A valine in a surface loop was the landmark of this site: the starting antibody Fv surrounded it with side chains from both VH and VL. The target was a retrotransposon gag domain-containing protein from Pleurotus eryngii. All structures and binding effects here came from computation, not from experiment.

Target sequence: MDWDTYKEQMRSIFLPVNSEYTTRMSILRMKQGSRPFIDYTLDVMGKNNLLARTDSFMNDDFIRNAIEAGMEADLAVECHRENTNSVVAFKAWMDEVKHLDEKR

Starting Fv: VH: QVQLVQSGAEMKKPGASVKVSCKASGYTFIFHNMHWVRQAPGQGLEWMGWINIYTGNTNYAQKFQDWVTMTRDTSINTAYMELRLRSDDTAVYYCARLHTGDSENEEDDWGQGTLVTVSS VL: DIQMTQSPSFLSASVGDRVTITCRASQGISNYVAWYQQKPGKAPKLLIYAADKLHRGVPSRFGGSGSGTEFTLTISSLQPEDFATYYCQQLYRKPLTFGPGTKVEIK

Computed backbone of the complex, before any changes:
């Protein structure tokens, strides 16, 4: 039995019914707080990766909405002022916001 | 199987409004944005905007900002596009999930289209 | 707004030909381009996403390339079912503009 097969079997034993849905909803409640934007974003994306290959996996648009909802308020004001909300491409948007966070 | 089923064709006069529905099935409706795209007869495709189904927040192309309203009813998995019509708004209106990122897990699905004819 | 142009607007080709359609953006959009095929009376169908990635179920004769401001769709050996109108779309920045289309007909 390989390691990936073992991990999948352990998930099926220990994860409750609807754990994928619950994980998705917990992502929506995450906050940046005092940490750098990039660390917050990586944490959100890491949790979404637990949902990979499931119907509960959030695409880039939805993950971005979750990140925006939980980002630090002063950073969100700066993003609005710099018009980063018009950037749809997820990686480009993350890079622009990361840059703004680092400057402040 | 994902399906986006739109309401039927409409004939309207300038100054009236039309509300096109798009009923989704085969996926979790609140997890995906819904886009609206139109195509005038013999013309190209024109992006109108999108709605975030979870939050209800919208983003419209500037051209449509004062004319279009996008809504949804999550209890019946249905998105709506309402447009205050002008004489040049005759088109087929599509709802769609668009593949906006670089991940192979994203989906591209289109409704069958709704013809809206504006005649004076 | 980012303007998208396509060339040619119209193309006449024979079955078996290699066809190349070009799309240009008015500013850099990295690889955030999709290509669609549309047949009369039908909704558009995604062929290529992220400039060069083949959507599932799309025949391998379709390919995409480009980055920045210039993008191409290539059909390596045109088949009878490939006669359609082709659109590019930029997905970098709102509004998510389409190119004007390229109509491909049998010669």
């Amino acid at each position: 039995m390989d390691w990936d097969t073992y991990k999948e079997q352990m998930r099926s034993i220990f994860l409750p019914v609807n754990s994928e849905y619950t994980t998705r909803m917990s992502i929506l409640r995450m906050k940046q707080g005092s940490r750098p934007f990039i660390d917050y974003t990586l944490d959100v994306m890491g949790k979404n990766n637990l949902l990979a290959r499931t119907d509960s996996f959030m695409n880039d648009d939805f993950i971005r909405n979750a990140i925006e909802a939980g980002m630090e308020a002063d950073l969100a004001v700066e993003c609005h002022r710099e018009n980063t909300n018009s950037v749809v491409a997820f990686k480009a948007w993350m890079d622009e916001v990361k840059h703004l966070d680092e400057k402040r | 199987q994902v399906q986006l089923v739109q309401s039927g064709a409409e004939m309207k006069k300038p100054g009236a409004s039309v509300k096109v529905s798009c009923k989704a099935s085969g996926y979790t409706f609140i997890f995906h944005n819904m886009h609206w795209v139109r195509q005038a007869p013999g013309q190209g495709l024109e992006w109108m905007g999108w709605i975030n189904i979870y939050t209800g927040n919208t983003n419209y192309a500037q051209k449509f900002q004062d004319w279009v309203t996008m809504t949804r009813d999550t209890s019946i998995n249905t998105a709506y596009m309402e447009l205050r019509l002008r004489s040049d708004d005759t088109a087929v209106y599509y709802c769609a999930r668009l593949h906006t990122g670089d991940s192979e897990n994203e989906e591209d699905d289109w409704g069958q289209g709704t013809l809206v004819t504006v005649s004076s | 707004d980012i303007q998208m142009t396509q060339s040619p607007s119209f193309l006449s080709a024979s079955v078996g030909d290699r066809v190349t359609i070009t799309c240009r953006a008015s500013q850099g959009i990295s690889n955030y381009v999709a290509w669609y095929q549309q047949k009369p009376g039908k909704a558009p169908k995604l062929l290529i996403y992220a400039a060069d990635k083949l959507h599932r179920g799309v025949p391998s004769r379709f390919g995409g390339s480009g980055s920045g401001t210039e993008f191409t769709l290539t059909i390596s050996s045109l088949q009878p079912e490939d006669f359609a109108t082709y659109y590019c779309q930029q997905l970098y920045r709102k509004p998510l503009t389409f190119g004007p289309g390229t109509k491909v007909e049998i010669k």

Numbering runs sequentially along each chain. Binder residues and edits are marked VH or VL, and unmarked residues belong to the target.

That valine, Val88, lay against VH Trp50 and VL Leu96, while CDR-L3 hydrogen-bonded along the loop backbone from Ser86 to Ala89. VH covered a second patch, comprising the acidic pair Asp60 and Asp61 and the nonpolar Phe62 and Leu28.

The first candidate, VH Phe31Gly with VL Leu91Thr/Arg93Asp, came out far behind the start in the prediction. No reliable pose emerged, so only the old contacts offered clues. VH Phe31 had rested on Arg24 and Phe62, VL Leu91 had grazed Val88 and Ala89, and VL Arg93 had formed a salt bridge with Glu96. Putting aspartate opposite that glutamate plausibly hurt, though no edit was isolated.

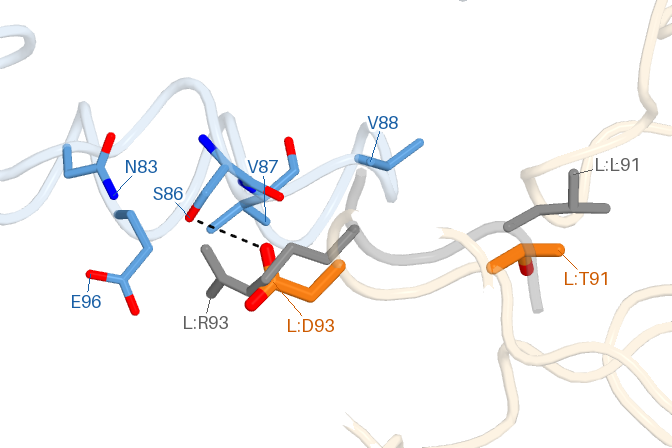
VL Arg93Asp and Leu91Thr, with old side chains in gray, new ones in orange, and target Asn83, Ser86, Val87, Val88 and Glu96 in blue. Throughout, dashed lines are the polar contacts of just the one model drawn; some don't hold up in repeat predictions, and the text doesn't count them.

VL Leu91Tyr alone outperformed the start in silico by a wide margin and became the best design so far. Where leucine had only skimmed the loop, tyrosine packed against Ala89 and made a backbone-to-backbone hydrogen bond with it. A broad ring probably suited the flat surface around so small a residue. CDR-H1 also gained contacts with Phe57, Asn59 and Asp61, although VH Asp102 lost its salt bridge to Lys91.

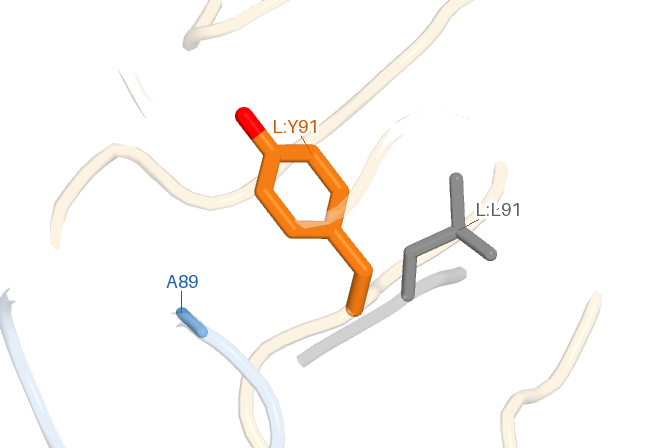
VL Leu91Tyr beside target Ala89.

With VH Thr28Ile/His32Arg added, predicted affinity was higher, and both edits were carried forward. VH His32 had hydrogen-bonded to Asn59, whereas arginine lay against that residue and formed a salt bridge with Asp61. VH Ile28 gave up threonine's hydrogen bond to the Asp55 backbone for glancing contacts. Charge pairing with the acidic patch seemed the likelier benefit, but the edits were not separated.

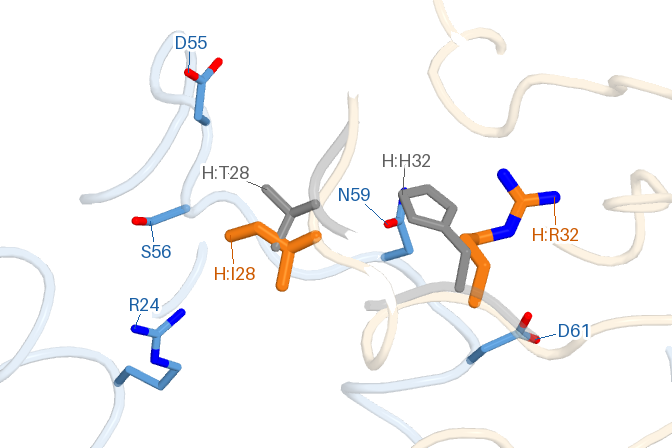
VH His32Arg and Thr28Ile with target Arg24, Asp55, Ser56, Asn59 and Asp61.

VH Phe31Ile with VL Lys94Met performed about level with the best design so far in silico and was not kept. VH Phe31 had spread across Arg24, Phe62 and the stretch from Ser56 to Asn59, but isoleucine retained only Phe62. VL Met94 preserved lysine's backbone bond to Ser86 and also reached Val88. Either the ring's broad contact was worth little, or methionine made up for it.

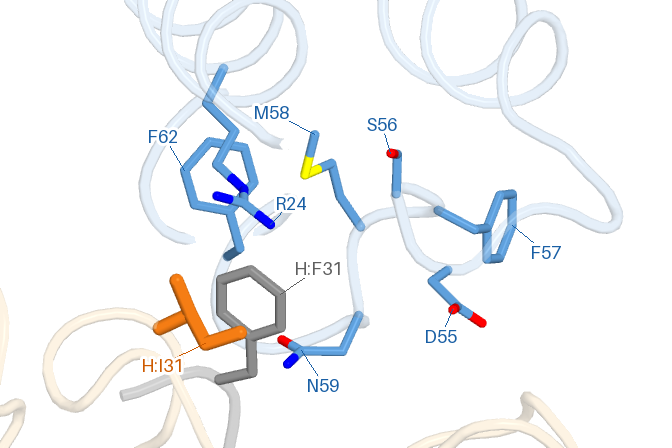
VH Phe31Ile near target Arg24, Phe62 and the Asp55 to Asn59 stretch.

Predicted affinity was lower for VH Phe31Ile/Asn52Ser. VH Ile31 again touched Phe62, now with a backbone bond too, and VH Ser52 kept asparagine's hydrogen bond to Asn65. Elsewhere, VH Glu106 stopped packing against Asp60, and VL Tyr32 lost its bond to the Ala92 backbone. Those shifts may have mattered, but the edited residues' own contacts gave no clear explanation.

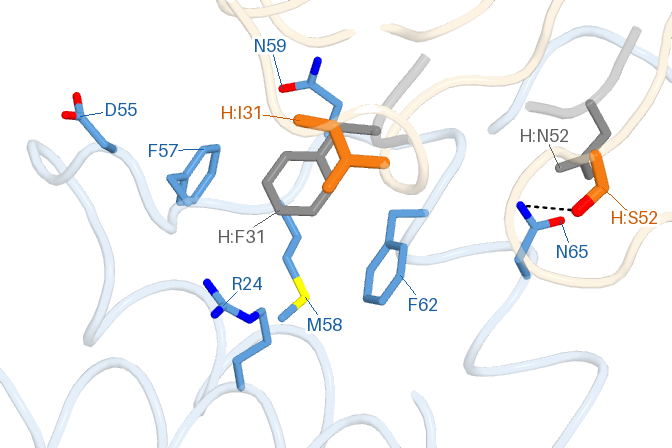
VH Phe31Ile and Asn52Ser with target Arg24, Phe57, Asn59, Phe62 and Asn65.

VH Phe31Ser/Asn52Ile with VL Lys94Thr left predicted affinity essentially unchanged and was set aside. VH Ser31 replaced most of the ring's packing with backbone hydrogen bonds involving Asn59 and Phe62. VH Ile52, whose side chain could not hydrogen-bond, merely brushed Asn65, while VL Thr94 held Ser86 as lysine had.

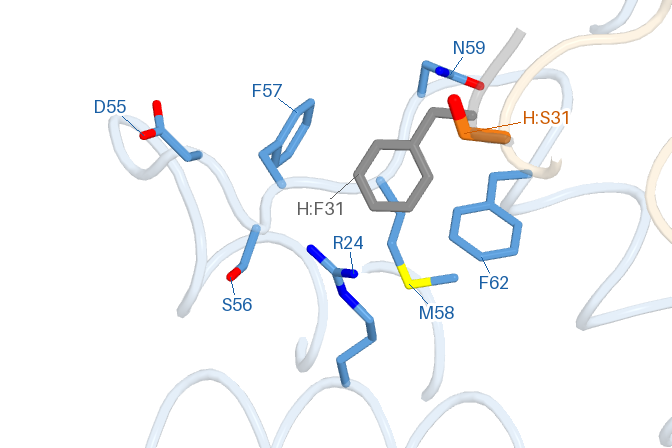
VH Phe31Ser against target Arg24, Phe62 and the Asp55 to Asn59 stretch.

The candidate combining VH Glu106Pro and VL Tyr91Glu underperformed badly in silico. VH Glu106 had packed against Asp60 and bonded to its backbone despite their like charges, and proline made no lasting contact. VL Glu91 lost both the packing and the backbone bond at Ala89. Given the earlier gain from tyrosine, swapping it for a charge beside this nonpolar loop was a likely cause, though proline could also have distorted CDR-H3.

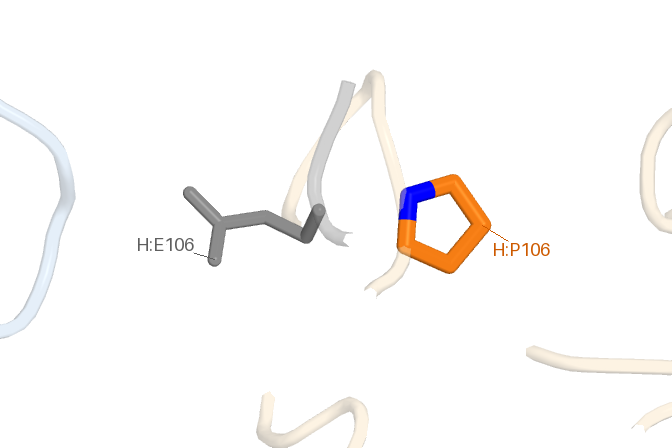
VH Glu106Pro, with the old binder laid onto the new pose and no target residue near enough to draw.

VH Asn52Ile with VL Lys94Thr came out neither ahead nor behind in the prediction. The side-chain bond to Asn65 disappeared again, and the backbone bond to Ser86 survived. This pair had fared the same alongside VH Phe31Ser, suggesting that the ring at VH position 31 was dispensable in that setting.

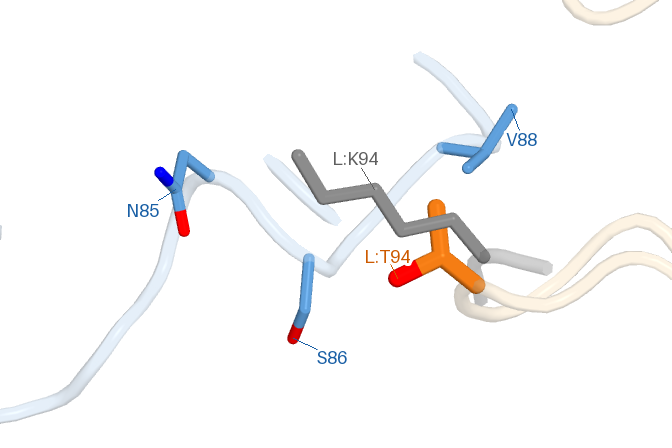
VL Lys94Thr beside target Asn85, Ser86 and Val88.

For VH Asn52Ile/His99Pro with VL Ser30Lys, predicted affinity was much lower. VH Ile52 only skimmed Asn65, as in candidates that had tolerated it, and VL Lys30 gained a faint contact with Ala92. VH position 99 had no stable target contact before or after, but neighboring VH Thr100 came away from Val88. Proline may therefore have reshaped CDR-H3, although the lysine could not be ruled out.

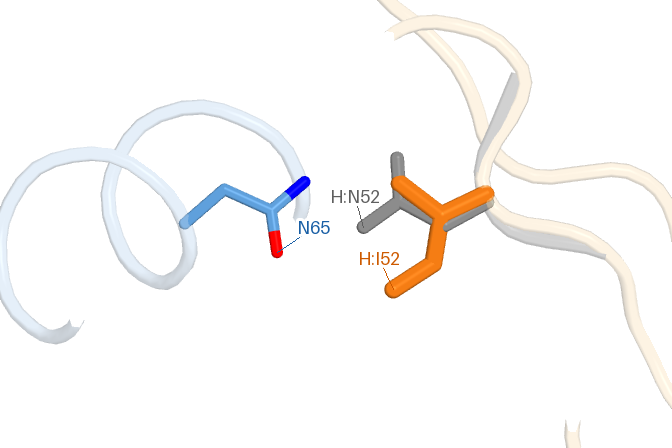
VH Asn52Ile near target Asn65, with the old binder laid onto the new pose.

In silico, VH Asn105Ala made no real difference and was not retained. Asparagine had been only loosely in touch with Phe57 and Asn59, so losing those contacts apparently cost little.

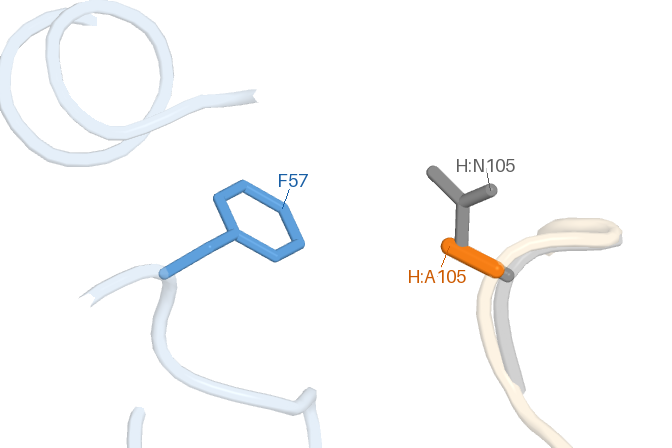
VH Asn105Ala near target Phe57.

VH Phe31Ser/Asn57Lys/His99Arg came out ahead in the prediction and became the best design so far. VH Ser31 traded the ring's packing for a backbone bond with Phe62, VH Lys57 newly grazed Asn85, and VH Arg99 made no stable contact, like the histidine before it. Meanwhile VH Ser103 gained a hydrogen bond to Asp60, and VH Arg32 settled against Asp61. Added positive charge may have suited this acidic region, but no single edit could be credited.

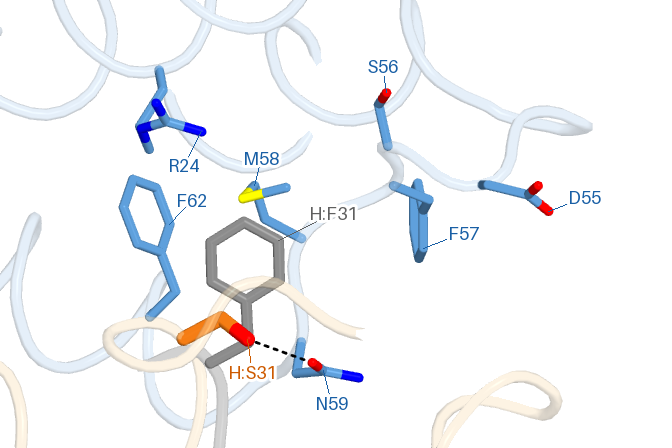
VH Phe31Ser with target Arg24, Phe62 and the Asp55 to Asn59 stretch.

Against that design, VH Ser31His/Ser103Lys with VL Tyr32Val fell far behind in the prediction. VH His31 exchanged the Phe62 backbone bond for packing there and a bond to the Phe57 backbone. VH Lys103 turned serine's hydrogen bond with Asp60 into a salt bridge. VL Val32 still touched Ala89 but lost tyrosine's packing and hydrogen bond at Ala92. That loss was a plausible culprit, and a new salt bridge had not been enough to rescue the combination.

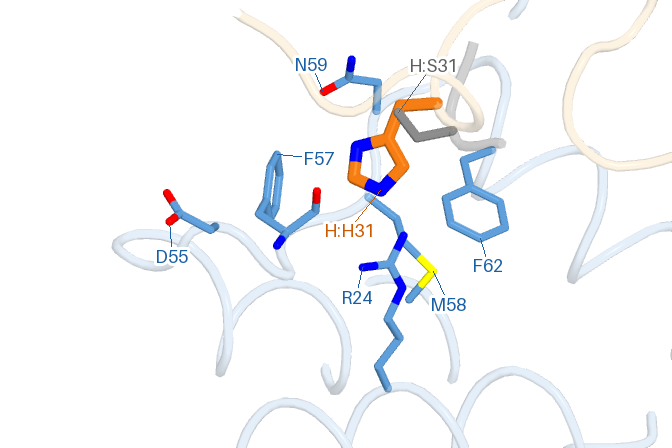
VH Ser31His with target Arg24, Phe57, Met58, Asn59 and Phe62.

Predicted affinity held roughly steady with VH Ile30Val/Asp102Glu and VL Lys94Gln, which were not adopted. VH position 30 stayed peripheral near Asn65, and VH position 102 went from slight contact with Asp60 and Lys91 to a backbone bond with Asp60. VL Gln94 kept the backbone bond to Ser86, which apparently depended little on the side chain.

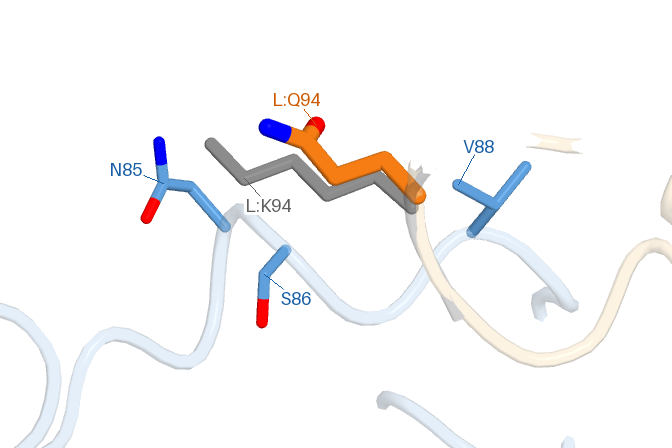
VL Lys94Gln near target Asn85, Ser86 and Val88, with the old binder laid onto the new pose.

VH Ser31Phe/Arg32Asn/Glu106Asn roughly matched the best design so far in silico without replacing it. The restored ring regained broad packing, including Arg24 and Phe62. VH Asn32 bonded to Asn59 but gave up the Asp61 salt bridge, while VH Asn106 hydrogen-bonded to Asp60 without glutamate's repulsion. Gains and losses may have cancelled.

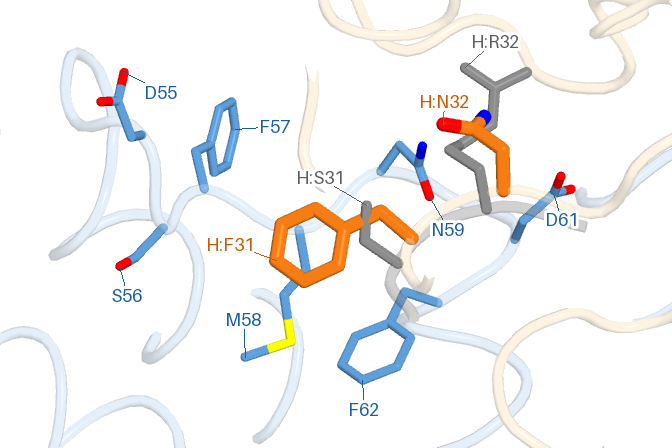
VH Ser31Phe and Arg32Asn with target Ser56, Met58, Asn59, Asp61 and Phe62.

VH Asn105Asp on its own underperformed in silico. Both side chains packed against Phe57, but after the edit VH Glu106 lost its contact with Asn59, and VL Arg93 packed less against Ser86. Since alanine had been tolerated here in an earlier background, the likely problem was extra negative charge on an already acidic CDR-H3 facing Asp60 and Asp61.

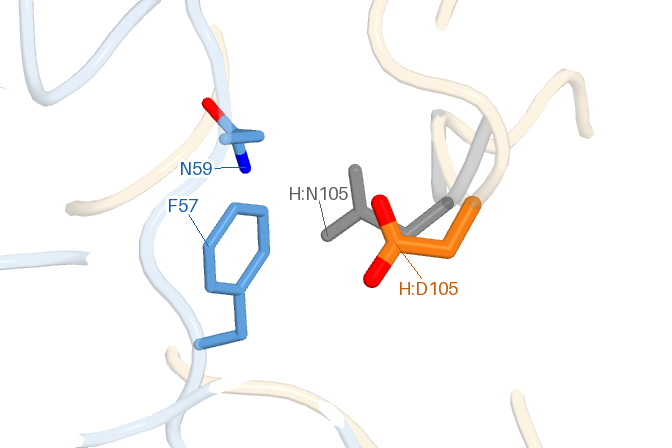
VH Asn105Asp near target Phe57 and Asn59.

The overall best carried VH Thr28Ile/Phe31Ser/His32Arg/Asn57Lys/His99Arg and VL Leu91Tyr. It had a confidently modelled interface and came out far ahead of the start in the prediction.

Final Fv: VH: QVQLVQSGAEMKKPGASVKVSCKASGYIFISRNMHWVRQAPGQGLEWMGWINIYTGKTNYAQKFQDWVTMTRDTSINTAYMELRLRSDDTAVYYCARLRTGDSENEEDDWGQGTLVTVSS VL: DIQMTQSPSFLSASVGDRVTITCRASQGISNYVAWYQQKPGKAPKLLIYAADKLHRGVPSRFGGSGSGTEFTLTISSLQPEDFATYYCQQYYRKPLTFGPGTKVEIK

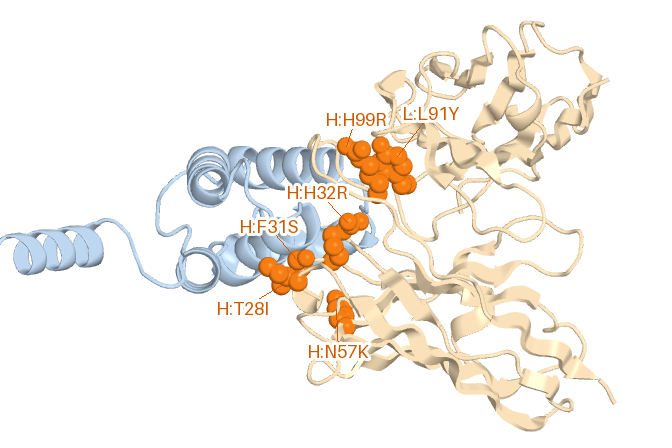
The whole final complex, with the target in pale blue, the binder in pale orange and side chains that differ from the start as orange spheres.

Taken together, the predictions favored backbone pairing with the Ser86 to Ala89 loop and aromatic cover over Ala89 and Ala92. Tyrosine at VL position 91 had the clearest support. VL Tyr32 and VL Arg93, opposite Glu96, also looked worth keeping, though they were only changed in combinations. Around Asp60 and Asp61, the predictions leaned toward positive or neutral hydrogen-bonding side chains, such as VH Arg32 and VH Ser103. VL position 94 accepted varied side chains, and VH position 31 did not require a ring. The changes to avoid were added acid at VH position 105 and, less certainly, acids at VL positions 91 and 93 or proline in CDR-H3.